Designing a minibinder against a Solirubrobacter GGDEF domain

This site on a Solirubrobacter diguanylate cyclase with a GGDEF domain poses a mixed chemical problem. Leucines, valines and prolines lie beside charged side chains and exposed loop backbone, so a binder has to cover greasy surface without leaving polar groups unpaired. All structures here are computer models, and every binding outcome is predicted from them rather than measured.

Target sequence: MNRRFVLPGPDVGRLLLDRLIAEGVRYGRDFALVRISVPLGTADAIAPLLSACLRDADVIVRWEADELLALLPATDRPGAERAAERLRECVDVKIAVGAAHWVGDTAYDLLARAEPKH

Starting binder, 70 residues: VARRSRPPTREELLAEMAEWREEFERVMRAVRSGETGGFVSTPEEQAAEAEFLRRMHERWMRDLEADLER

Residues belong to the binder unless marked "target". Each mutant is compared with the parent, meaning the best design so far.

1. L13F + R70V. L13, in helix 1, grazes target R26, while the terminal R70 has no stable partner. The mutant scores far below the parent. It has no reliable docked position, so contacts cannot tell us which substitution is responsible.

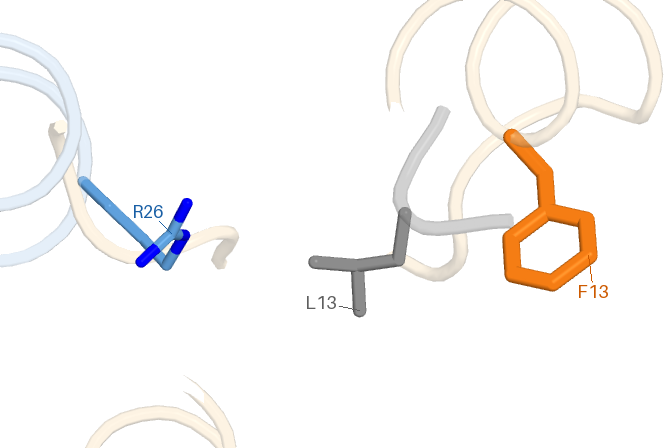
L13F near target R26, overlaid on the parent's pose, with the old side chain gray, the new one orange and target residues blue. Dashes in these pictures mark polar contacts in a single prediction; some don't hold up in repeat predictions, and the text doesn't count them.

2. E49R. In helix 2, E49 rests against target P8 and V12 and hydrogen-bonds to the backbone of target G9. The result falls far below the parent, with no dependable binding mode. Arginine is longer and cannot replace a carboxylate as a hydrogen-bond acceptor, which probably matters against this loop.

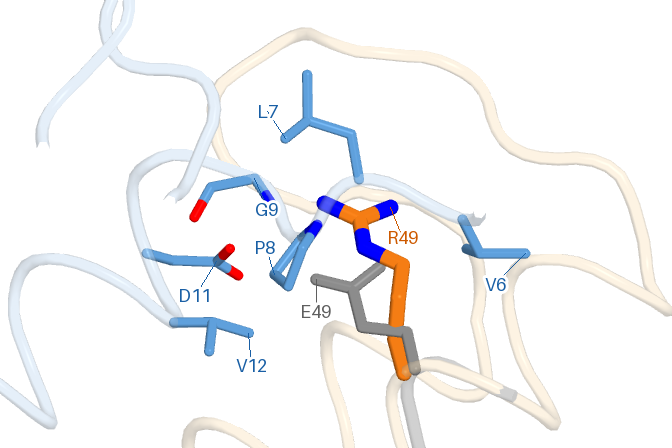
E49R beside target P8, G9 and V12.

3. A30K. A30, in helix 1, makes only glancing contact with target D11. This mutant scores level with the parent. The lysine forms a salt bridge to target D11, but an exposed ion pair may barely repay the cost of shedding water.

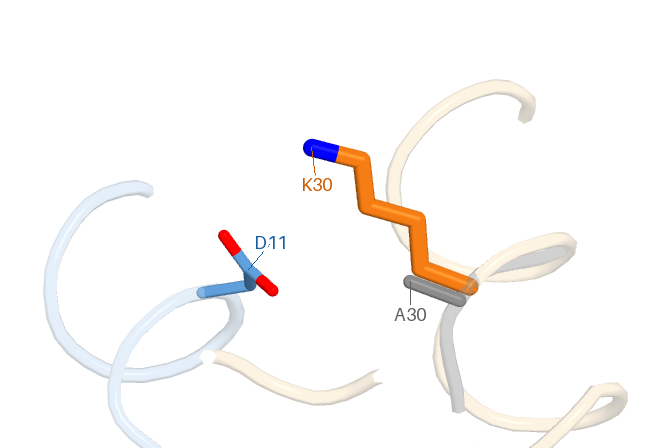
A30K beside target D11.

4. R4W + F52Y. R4, in the N-terminal loop, touches target V25, and F52 in helix 2 covers target P8, V12, L16 and V59. Together the substitutions score far below the parent. W4 reaches target V25 and R26, but V1 and R3 lose contacts, and Y52 gives up target L16 and V59. A hydroxyl may fit poorly in that nonpolar patch, though either substitution could be at fault.

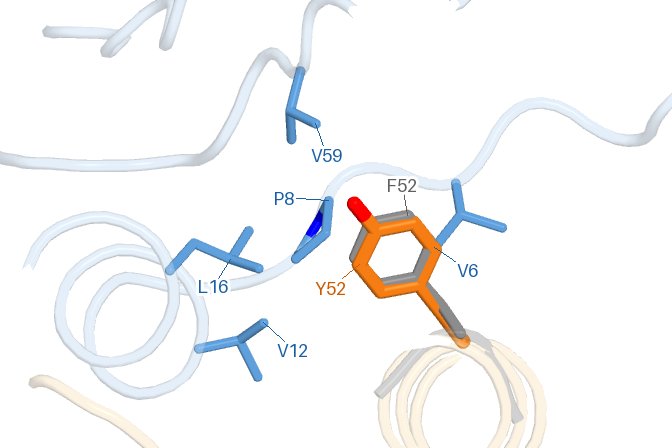
F52Y among target P8, V12, L16 and V59.

5. E23T + E49D. E23 in helix 1 brushes target L15, while E49 holds the target G9 backbone between target P8 and V12. The pair scores far below the parent and cannot be placed with confidence. Aspartate keeps the charge but may be too short for the backbone bond. Threonine, a poor helix former, could also contribute.

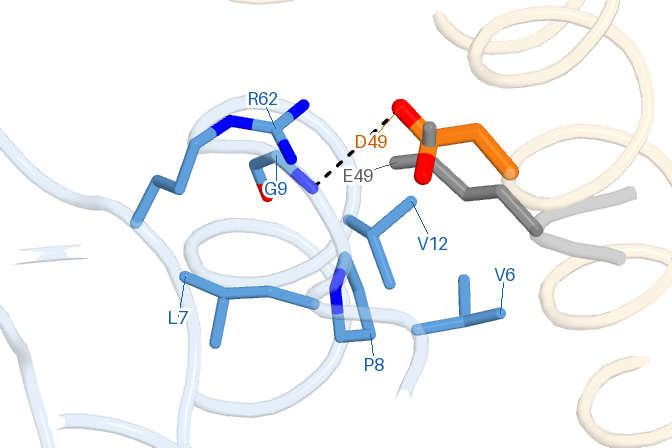
E49D near target P8, G9 and V12.

6. W60Y. W60, in helix 2, lies against target R19 and E23 and hydrogen-bonds to the latter. The mutant scores above the parent and replaces it. Tyrosine stays against both residues but bonds to target R26 instead. Its hydroxyl can accept a hydrogen bond from arginine, which tryptophan's ring NH cannot, and that may explain the gain.

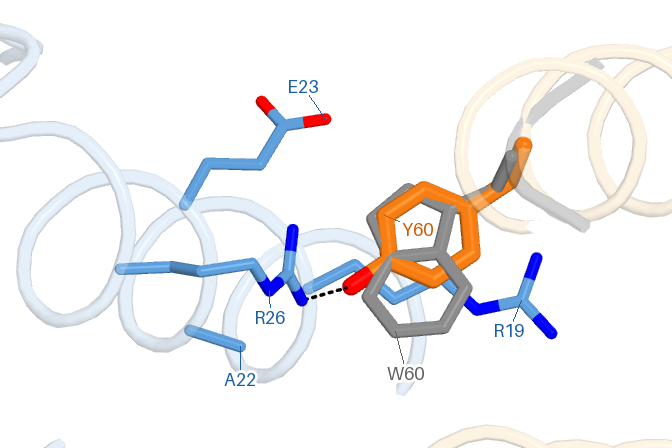
W60Y with target R19, A22, E23 and R26.

7. T36E + A48L. T36, in the loop between the helices, skims target P10, and A48 in helix 2 skims target V6. This combination scores above the parent, so both substitutions carry forward. E36 lies along target G9, P10 and D11 and hydrogen-bonds to the backbone of target G9, D11 and V12, while L48 still only grazes target V6. Backbone NH groups at the start of a helix suit a carboxylate, perhaps enough to offset repulsion from target D11. Neither substitution is tested alone, however.

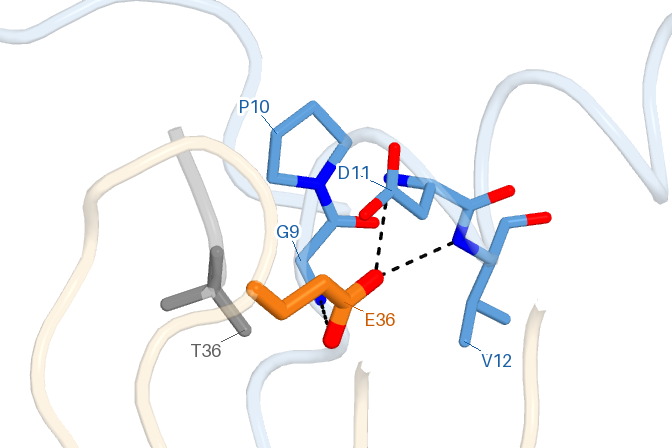
T36E against target G9, P10, D11 and V12.

8. E36Y. E36 bonds to the backbone of target G9, D11 and V12, close to the like charge of target D11. With tyrosine, the design scores below the parent. The ring still covers target G9, P10 and D11, but those hydrogen bonds disappear, as does the one from G37 to target D11. The bonds seem to be worth more than relief from charge repulsion.

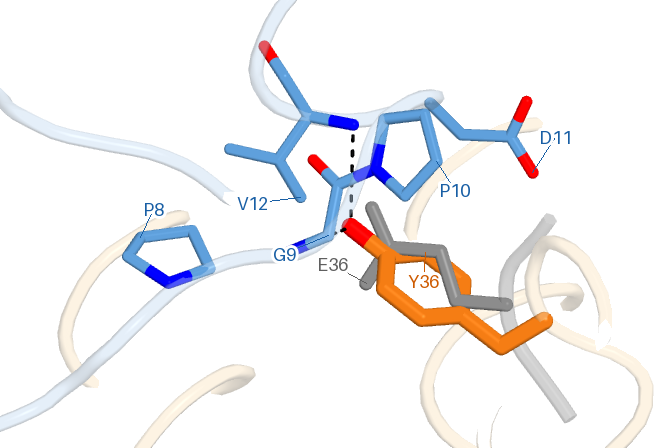
E36Y beside target G9, P10, D11 and V12.

9. W20S. In helix 1, W20 spreads over target L15, D18 and R19. The mutant scores above the parent and takes its place. S20 makes a backbone hydrogen bond with target R19, and L53 gains contact with target L15. Removing the bulky ring may let the helices settle more favorably, despite the surface given up.

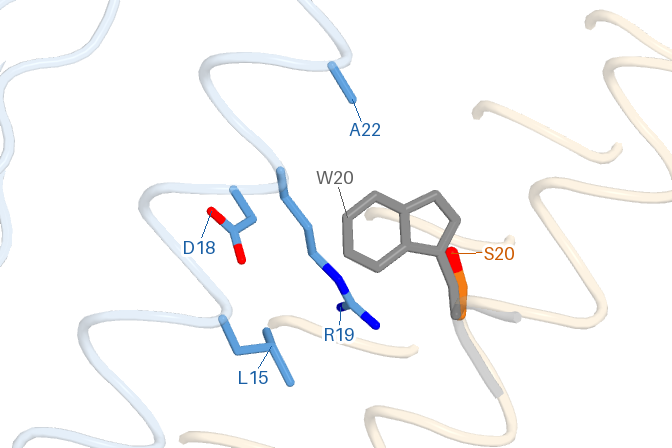
W20S near target L15, D18 and R19.

10. F52D. F52 now contacts target V6, P8, V12, L16 and V59. Aspartate scores below the parent. It keeps only a faint touch on target V6, and although A30 gains contact with target D11, S20 loses its bond to target R19 and E36 leaves target P10. A small charged group is presumably a poor cover for this hydrophobic patch.

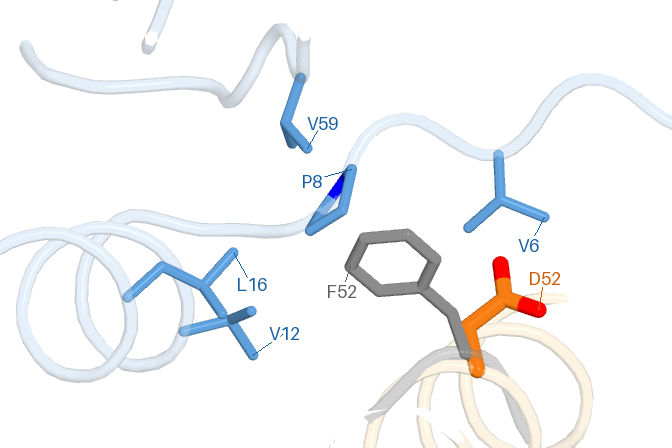
F52D facing target V6, P8, V12, L16 and V59.

11. M56Q. M56, in helix 2, leans on target L16. The score is essentially unchanged. Glutamine keeps that contact, suggesting that a flexible side chain of similar length is enough here.

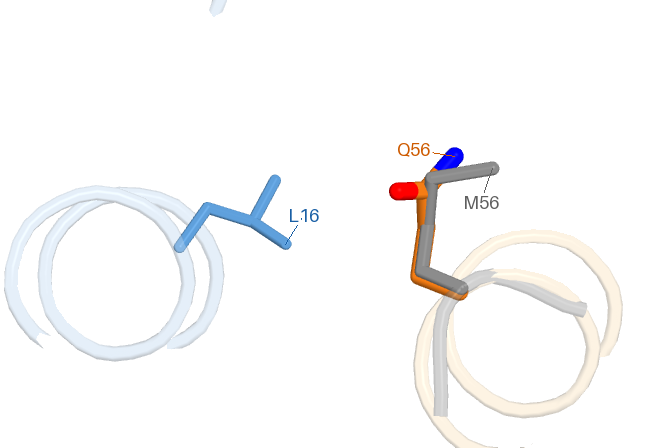
M56Q beside target L16.

12. A2K. A2, near the N-terminus, has no lasting contact with the target. Mutant and parent score about the same. The lysine just reaches target V25, which offers its charge no partner.

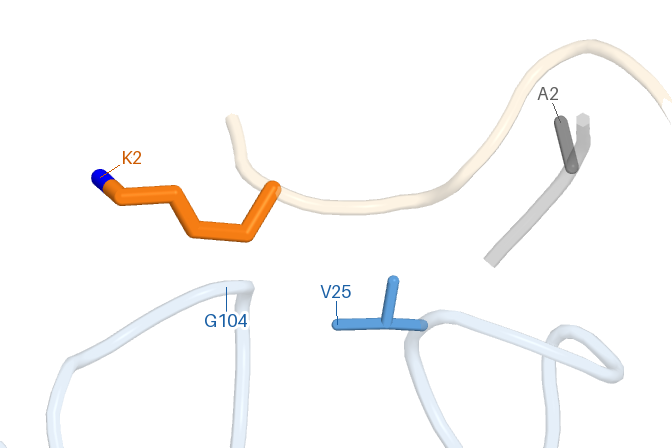
A2K near target V25 and G104, with the old binder overlaid on the new pose.

13. R4H + V31Y. In this parent R4 has no regular partner, and V31 in helix 1 lightly touches target V12. The mutant scores far below the parent. H4 grazes target V25 and Y31 presses against target V12, while E49 loses both target V12 and its bond to target G9, and E36 loses target P10. The tyrosine may crowd E49 out, though its effect is not separated from the histidine's.

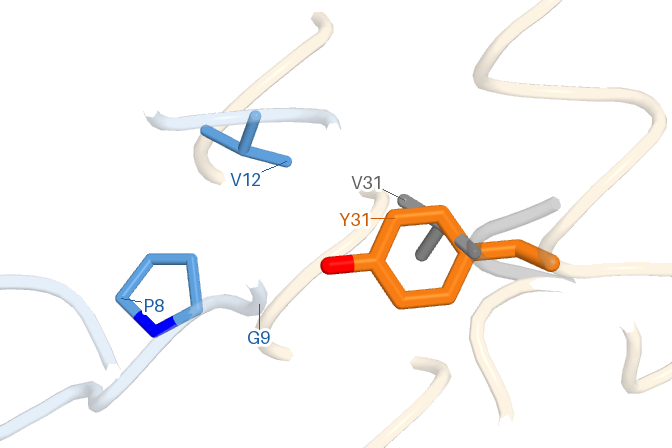
V31Y near target P8, G9 and V12.

14. R4I. R4 again starts without a consistent target contact. Isoleucine scores on a par with the parent and finds no partner either. Arginine is evidently dispensable here, which hints, without proving it, that F52Y and V31Y drive the losses in mutants 4 and 13.

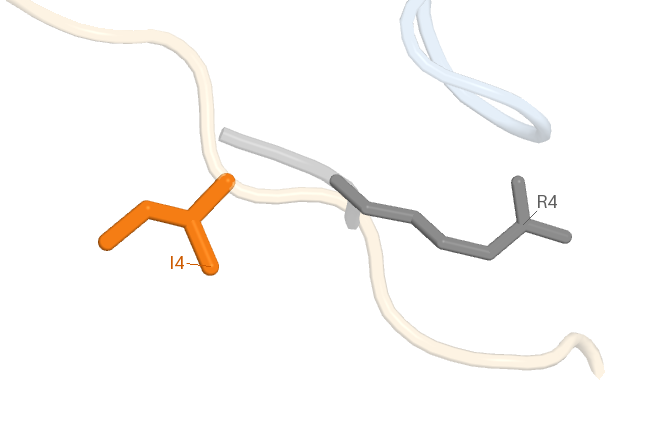
R4I, with the old binder overlaid on the new pose and no target residue close enough to draw.

15. D67E. Near the end of helix 2, D67 touches and hydrogen-bonds to target Y27. The score hardly moves. Glutamate keeps the contact but loses the bond, while R3 picks up target W102. Either this peripheral bond is worth little or the changes cancel.

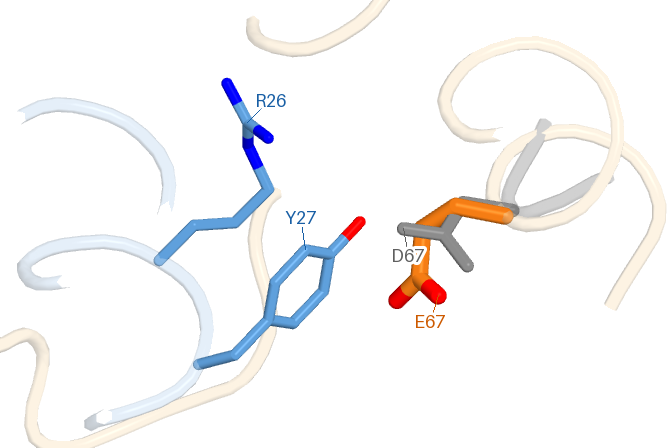
D67E beside target R26 and Y27.

16. L13E. L13 has just a slight contact with target R26. The substitution scores far below the parent. E13 finds no stable partner, the binder shifts, P8 and Y60 both lose target R26, and D63 moves away from target E23. Leucine may support the binder's own fold at this end, a role that would also fit the loss in mutant 1.

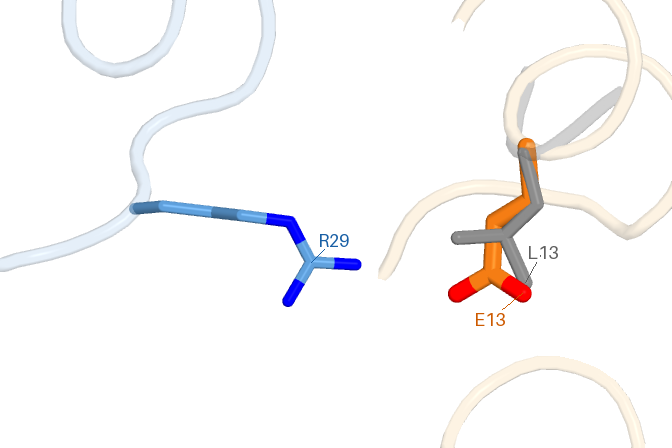
L13E near target R29, with the old binder overlaid on the new pose.

17. A30R. A30 sits at the fringe of target D11. The mutant scores neither clearly above nor below the parent. Arginine lies against that aspartate and forms a salt bridge, but as with lysine, the pairing seems to bring no net benefit.

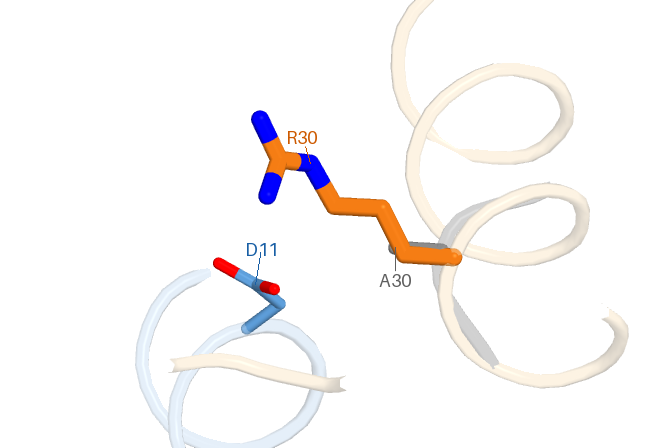
A30R beside target D11.

18. E23Q. The binder's E23 now rests on target L15. Glutamine scores much like the parent. It preserves that contact and adds a hydrogen bond to target D18, so the negative charge appears unnecessary.

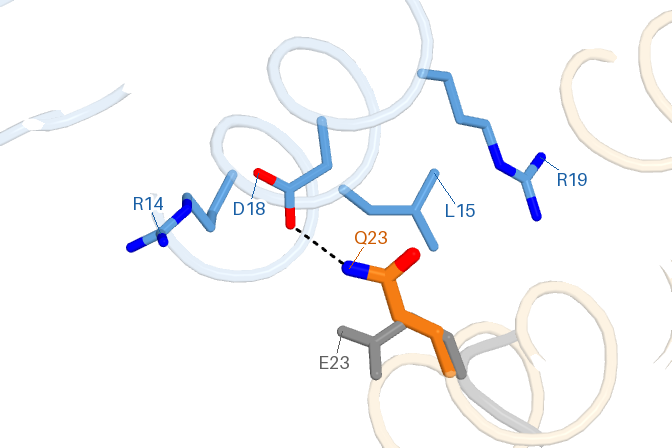
E23Q among target R14, L15, D18 and R19.

19. F52L + Y60W. F52 spans target V6, P8, V12, L16 and V59, while Y60 lies against target R19 and E23 and bonds to target R26. This mutant scores below the parent. L52 only brushes target V6 and P8, and W60 keeps its packing but lacks the bond to target R26. L53 also loses target V12, while A30 gains target D11. Both substitutions plausibly cost something, given mutants 6 and 10.

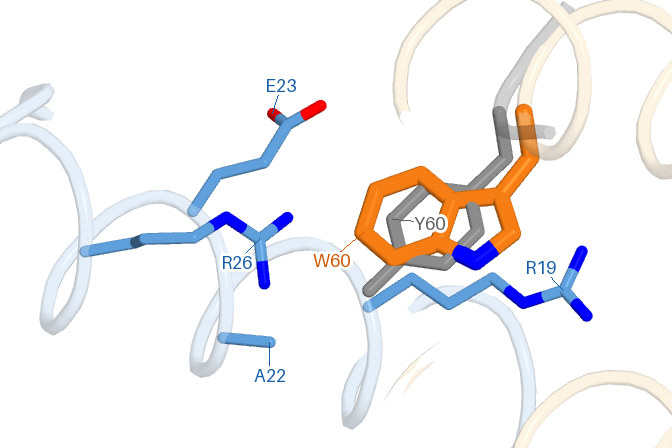
Y60W with target R19, A22, E23 and R26.

The best design overall is mutant 9, carrying W20S + T36E + A48L + W60Y. It scores far above the start and has a confidently predicted interface.

Final binder: VARRSRPPTREELLAEMAESREEFERVMRAVRSGEEGGFVSTPEEQALEAEFLRRMHERYMRDLEADLER

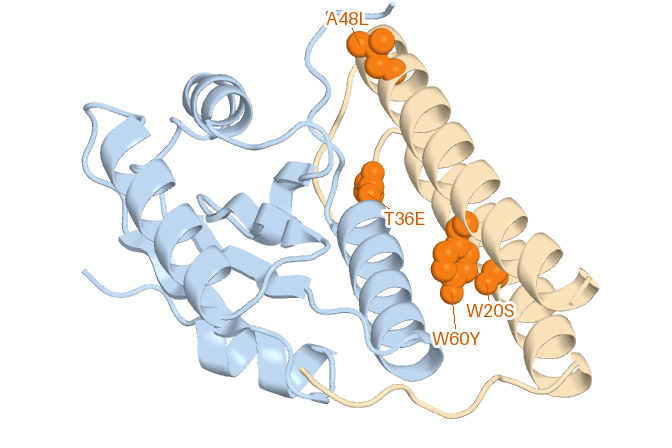
The final complex, with the target pale blue, the binder pale orange and side chains that differ from the start shown as orange spheres.

The predictions favor phenylalanine at 52 over the patch formed by target V6, P8, V12, L16 and V59, with V27, L53 and M56 covering nearby nonpolar surface. They favor glutamates at 36 and 49 to engage the backbone around target G9. Along the target helix, they prefer tyrosine at 60, bonding to target R26, and a small serine over tryptophan at 20. L48, which touches target R4 and V6 in the final model, comes with the improved design, but its own contribution is unknown.

The models argue against putting charge at 13, reversing it at 49 or replacing the carboxylate at 36 with a ring. With less certainty, they also disfavor shortening E49, placing tyrosine at 31, and using tyrosine or leucine at 52, where aspartate clearly loses. Positions 2, 4, 23, 30, 56 and 67 tolerate the single substitutions tried, and even a new salt bridge to target D11 brings no gain in predicted binding.